# Reading a minibinder's interface with an OmpA-like domain

Let's begin with the surface the binder covered: the exposed edge of a β-strand, a neighbouring helix and an adjoining loop, with hydrophobic side chains between them and charged ones around the rim. It belonged to a bacterial OmpA-like domain-containing protein.

The target sequence: MQLASDVLFDFDKATLKPEALASLEKLATVIKGYPRAAITVEGHTDAKGNDVYNQSLSERRAQAVADWLAANAGVERGRLETRGWGRTRPAAPNAKPDGSDDQAGRAKNRRVEIVIHKGR

The starting minibinder, 74 residues long: SPNMTLLEELEIESEVLARTRGLQPARIIVRIYEDGDRLRIILTPKIPDYDLSEEELAAEGRRLDEILDELGRQ

The predicted pose of the binder on its target:
């Protein structure tokens, strides 16, 4: 059984609304504009949980997105590199200055980044 | 990077959580940035938060986090 967080990055068309399909097509179109670029897919978690779990989750998130790119955005797998960073690369604070939980920051940290290297 | 320029923002809504958990549909916000000689696309899952109070949003966040933490201990 897949974990709920894994399902959030599953782009199965049977579960998506028509507007979501249009957004995914636009994303694929943007990516197809760089047909030879190297692409790095990086997974991230928030600070909750332990390091081993978060590393595995971040790797699974990155792989799910990479699989989608290969299947739907015309990206040859030789152009793809995946990396999970677990909770070690926050984009926003996981805690407020007074030490209390920062749920908005943690939400920003639960993410995948696709980096297209536009070199010449 | 503080020098990134937002080019586009998209939203992807999924019914998976709504069907299996009785929650609002999961949403993924897609932000496309120009980042120097790179294009950076950031996909962020978003808990549905319209029509919820600050306390309710905190509770939903805690529930999701507790589920993930519980699974992480296994």

Every structure and outcome here was predicted by a model, and none was measured. Each candidate was made from the best design so far, which I'll call the parent, and compared with it. All edits were to the binder.

## Glycine in place of Glu11

With glycine in the binder's first strand, computed binding went down sharply. Glu11 had made a backbone hydrogen bond to target Ser23, whereas glycine kept no steady contact. The binder shifted, and its Glu8 stopped packing against target Lys26. Glycine can make backbone bonds too, so I suspect its flexibility unsettled the strand.

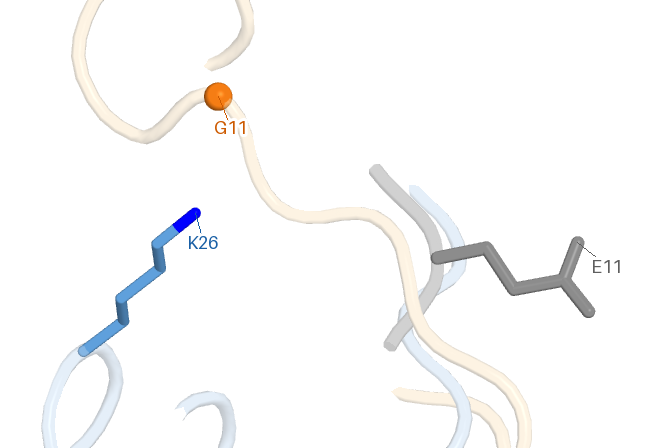
Glycine (orange) in place of Glu11 (gray), with target Lys26 (blue) and the old binder laid onto the new pose. The close-ups each come from a single predicted structure, whose polar contacts are dashed; the description keeps to bonds found in a majority of the models.

## Tyrosine in place of Asp37, alanine in place of Leu39

This candidate was expected to be a far weaker binder. Both positions kept their backbone bonds, to target Lys118 and Ile116 respectively, and Ala39 still touched target Tyr34 and Ile116. But the pose moved, and packing against target Phe11, Lys26 and His117 was lost elsewhere. Alanine may have underfilled leucine's hydrophobic space, though the tyrosine could also have been responsible.

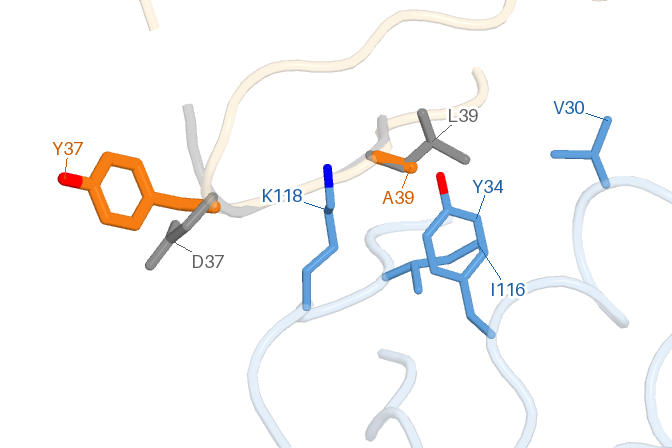
Alanine in place of Leu39 and tyrosine in place of Asp37, with target Val30, Tyr34, Ile116 and Lys118.

## Tyrosine in place of Leu64

Predicted binding was stronger with tyrosine, and this candidate became the parent. Leu64, on the binder's helix, had lacked a steady partner. Tyrosine lay against target Arg61 and Arg110 and hydrogen-bonded to the backbone of target Val112. A flat ring with a polar tip plausibly suited both jobs.

The binder also resettled. Its Glu13 gained a backbone bond with target Lys17, its Leu52 gained one to target Gln103, and its Ile47 met target Ala107, while its Ile28 left target Phe11.

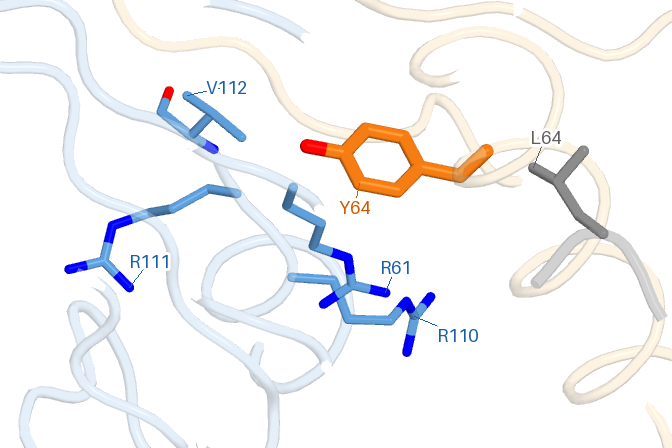
Tyrosine in place of Leu64, with target Arg61, Arg110, Arg111 and Val112 and the old binder laid onto the new pose.

## Glutamine in place of Ile47

Glutamine in this binder loop left predicted binding essentially unchanged, so the parent stayed. It rested against target Ala107 just as isoleucine had, suggesting that this contact did not require a strictly hydrophobic side chain.

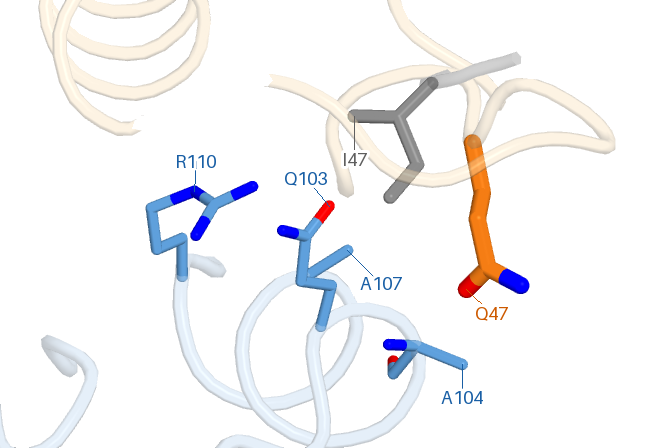
Glutamine in place of Ile47, with target Gln103, Ala104, Ala107 and Arg110.

## Glutamine in place of Arg38, valine in place of Asp65

With this pair, the candidate was predicted to bind worse. In the third strand, Gln38 kept arginine's packing against target Val115 and exchanged packing on target His117 for a hydrogen bond. On the helix, Val65 gave up aspartate's salt bridge to target Arg61. The pose shifted, and contacts with target Gln103 and Ala107 disappeared, although others formed. The missing bridge was a plausible cause, but neither edit was tried alone.

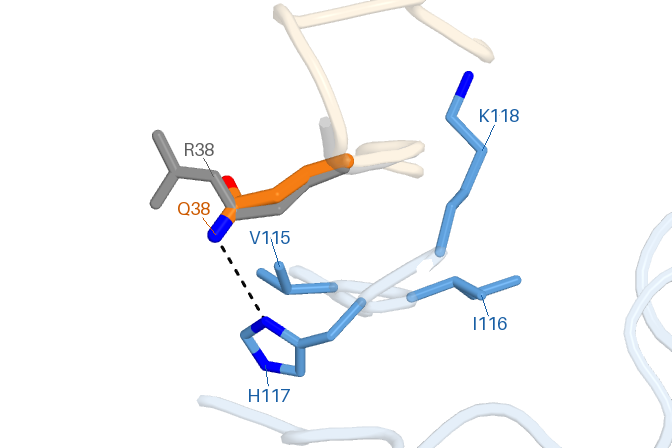
Glutamine in place of Arg38, with target Val115, Ile116, His117 and Lys118.

## Serine in place of Glu54, lysine in place of Arg73

Computed binding held about level after these helix edits, and neither was kept. Ser54 lost glutamate's salt bridge to target Lys48. Lys73 put a positive charge near target Lys13, where arginine had made no lasting contact. Both changes looked unfavourable, so these contacts did not explain the tolerance.

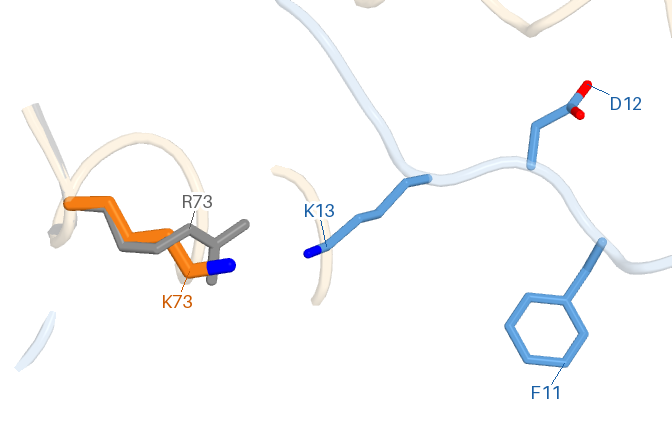
Lysine in place of Arg73, with target Phe11, Asp12 and Lys13.

## Serine in place of Arg38

The serine candidate was predicted to bind about as well as the parent, which remained. Arginine had lain across target Val115 and His117, and serine only grazed that stretch. The long side chain was apparently dispensable, which turned suspicion toward valine at binder position 65 in the earlier pair.

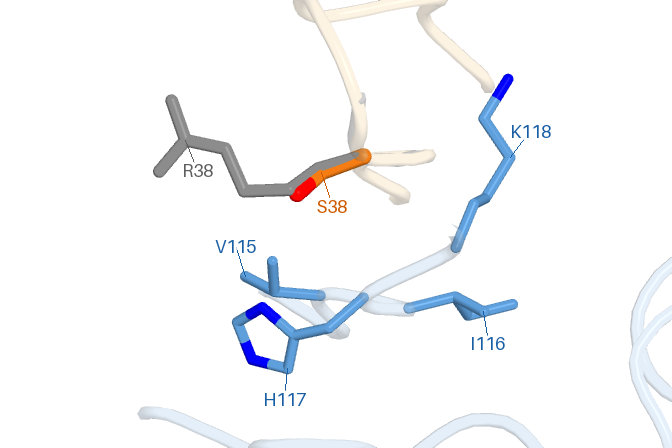
Serine in place of Arg38, with target Val115, Ile116, His117 and Lys118.

## Glutamine in place of Pro45

Predicted binding hardly moved, and the glutamine was not carried forward. Proline, in the third strand, had packed against target Ala107 and Arg110, which glutamine merely brushed. Elsewhere, binder Glu54 gained a salt bridge to target Arg106 and binder Leu10 reached target Leu27, perhaps offsetting the loss.

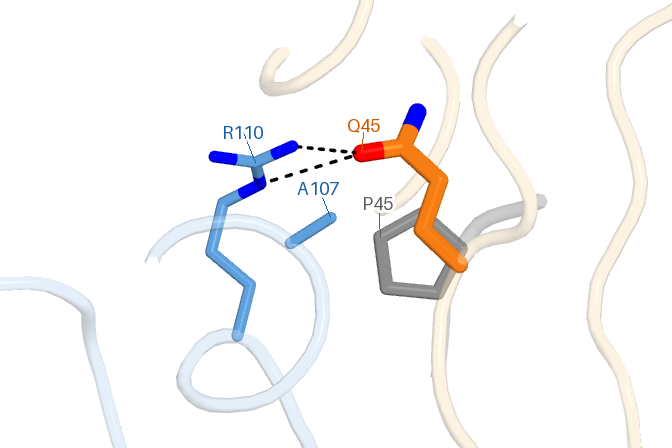
Glutamine in place of Pro45, with target Ala107 and Arg110.

## Threonine in place of Ile47, asparagine in place of Asp65

Here computed binding went down. Thr47 lost isoleucine's contact with target Ala107, and neutral Asn65 lost the salt bridge to target Arg61. The binder moved, gaining contacts around target Phe11 but releasing target Gln103, and its Tyr64 came off target Arg61. Both candidates lacking Asp65 had now fared worse, suggesting that its charge mattered, although each carried a second edit.

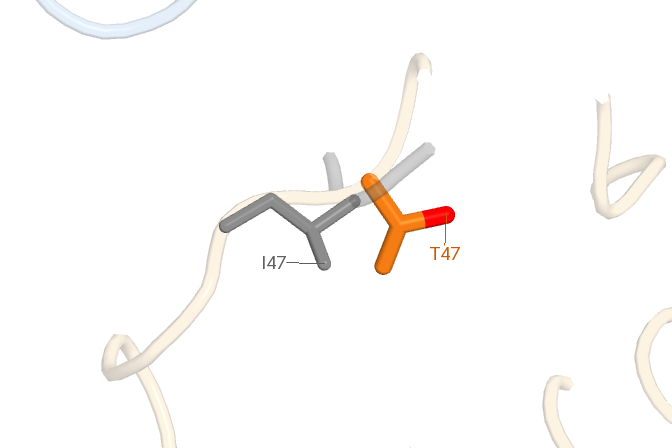
Threonine in place of Ile47, with the old binder laid onto the new pose and no target residue near enough to draw.

## Leucine in place of Ile41, histidine in place of Asp69

Predicted binding was about the same, and the parent stood. In the third strand, Leu41 kept the backbone bond with target Ile114 and the packing against target Leu27 and Ile114, trading target Ile31 for Ile116. This hydrophobic patch seemed to accept either shape. On the helix, His69 lost aspartate's salt bridge to target Arg60, at no evident net cost.

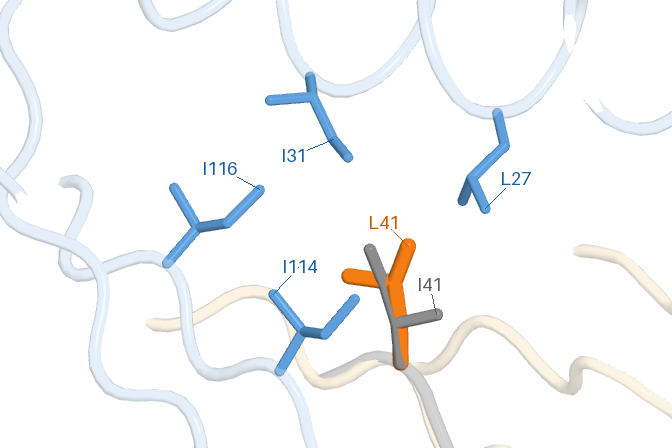
Leucine in place of Ile41, with target Leu27, Ile31, Ile114 and Ile116.

## Phenylalanine in place of Glu13

Predicted binding was reduced with phenylalanine in the first strand. The ring still lay against target Lys17, but glutamate's salt bridge and backbone bond with that lysine were gone. So was the backbone bond between binder Glu15 and target Thr15. The bulky ring may have disturbed the pairing of the two backbones.

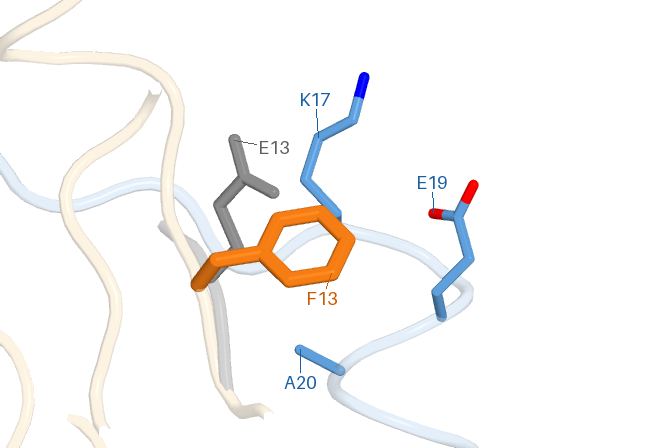
Phenylalanine in place of Glu13, with target Lys17, Glu19 and Ala20.

## Proline in place of Glu13

Proline at the same position left computed binding roughly unchanged and was not adopted. It too lost the salt bridge, but it kept the backbone bond with target Lys17 and packed against target Lys17, Glu19 and Ala20. Remember that proline lacks an amide hydrogen, yet its carbonyl can still accept a bond. The comparison suggested that backbone pairing mattered more here than charge.

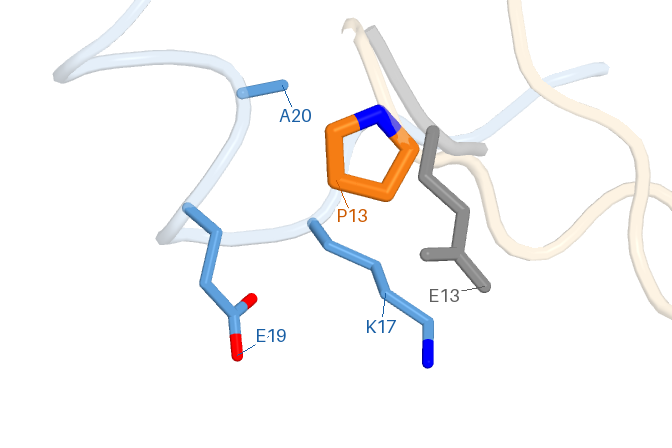
Proline in place of Glu13, with target Lys17, Glu19 and Ala20.

## Glutamate in place of Asp51, isoleucine in place of Leu71

This candidate was expected to be a stronger binder, and it became the parent. In the loop, Glu51 only skimmed target Gln103, against which aspartate had packed. On the helix, Ile71 met target Leu24 and Trp68 just as leucine had, while binder Gln74 left that tryptophan. The contacts did not account for the gain, and I can't credit either edit alone.

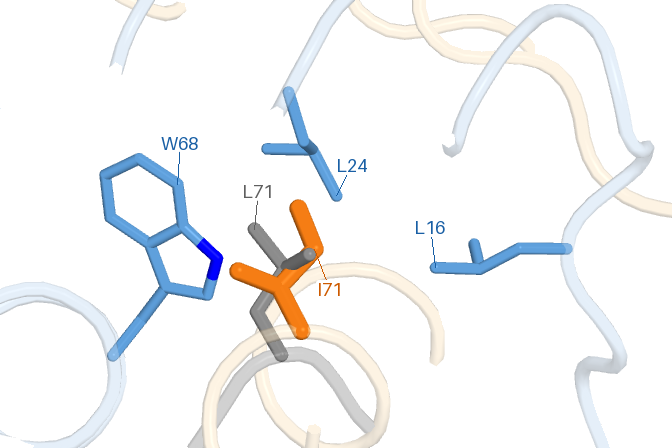
Isoleucine in place of Leu71, with target Leu16, Leu24 and Trp68.

## Leucine in place of Arg40, phenylalanine in place of Arg63

Replacing both arginines made little difference to predicted binding, so the parent was retained. Leu40, in the third strand, touched target Glu113 but lost the salt bridge to it and the contact with target Val115. Phe63, on the helix, reached target Leu8 and Phe11, where arginine had found no steady partner. The gain and losses may have cancelled.

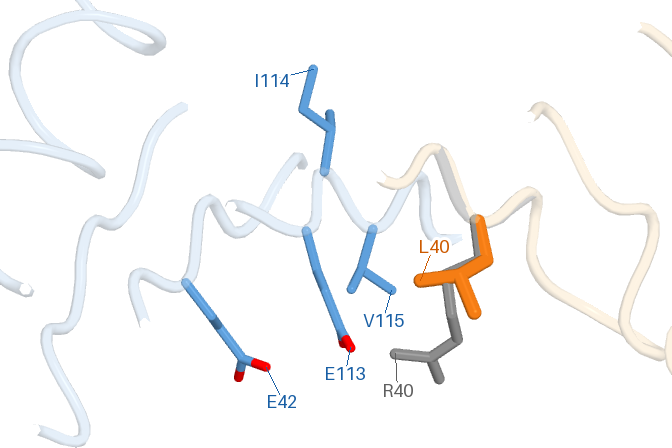
Leucine in place of Arg40, with target Glu42, Glu113, Ile114 and Val115.

## Alanine in place of Ser14, aspartate in place of Leu57

Computed binding went up, and both edits passed into the parent. Ser14 had only brushed the target loop, whereas alanine settled against target Leu16, as binder Ile71 now did too. On the helix, Asp57 exchanged leucine's packing against target Gln103 for a salt bridge with target Arg106. A methyl group beside a leucine and an acid beside an arginine both made chemical sense, and either or both could have helped.

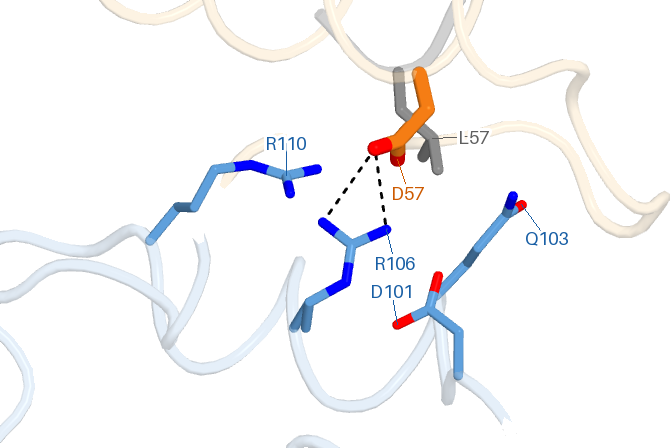
Aspartate in place of Leu57, with target Asp101, Gln103, Arg106 and Arg110.

## Leucine in place of Ile12, aspartate in place of Leu68

Predicted binding was far weaker, and the pair was dropped. In the parent, Ile12 had packed against target Ala20 and Leu24, and Leu68 against target Arg61. The candidate could not be placed reliably on the target, so there were no new contacts to interpret. Altered branching in the strand or a charge at a packed helix position might have been responsible, but that remained a guess.

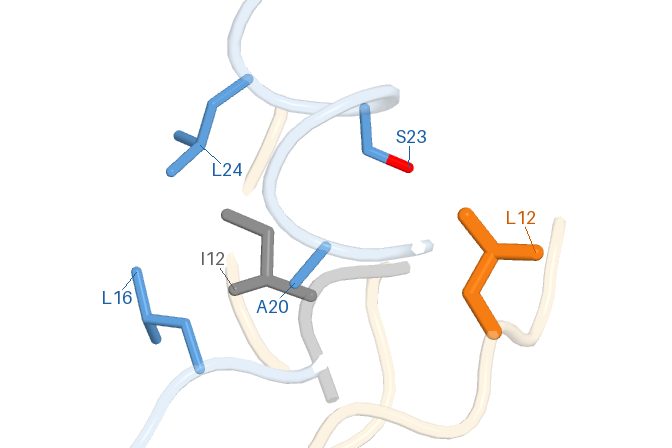
Leucine in place of Ile12, with the candidate laid onto the parent's pose beside target Leu16, Ala20, Ser23 and Leu24.

## What this target wants from a binder

The best design carried alanine in place of Ser14, glutamate in place of Asp51, aspartate in place of Leu57, tyrosine in place of Leu64 and isoleucine in place of Leu71. It was predicted to bind far better than the start, with a confidently modelled interface.

Its sequence: SPNMTLLEELEIEAEVLARTRGLQPARIIVRIYEDGDRLRIILTPKIPDYELSEEEDAAEGRRYDEILDEIGRQ

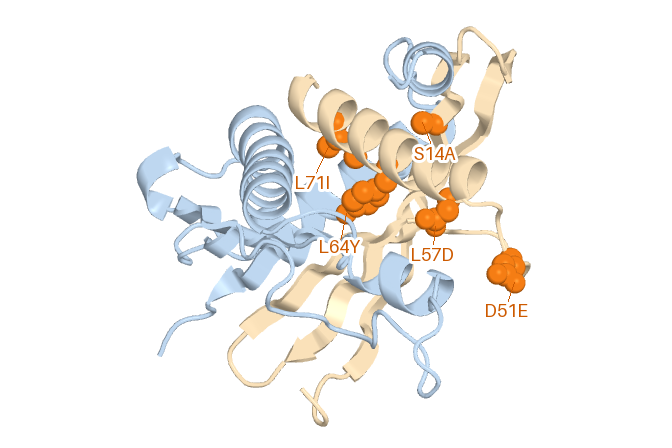
The whole final complex, with the target pale blue, the binder pale orange and side chains that differ from the start as orange spheres.

So what should you take home? The predictions favoured backbone pairing along two stretches: binder positions 13, 15 and 17 with the target loop from Asp12 to Lys17, and binder positions 37, 39, 41 and 43 with target Val112 to Lys118. Hydrophobic side chains at binder positions 12, 39, 41 and 71, with a small one at 14, covered the adjoining nonpolar surface.

On the binder's helix, they favoured tyrosine at 64, the only gain traced to a single edit. Paired edits also pointed to acids at 57 and 65, facing target Arg106 and Arg61. Binder positions 38, 45 and 47 each tolerated a polar replacement.

The predictions argued against glycine at binder position 11 and phenylalanine at 13. Less certainly, because the edits came in pairs, they argued against shrinking binder Leu39, neutralising Asp65, or changing Ile12 and Leu68 together.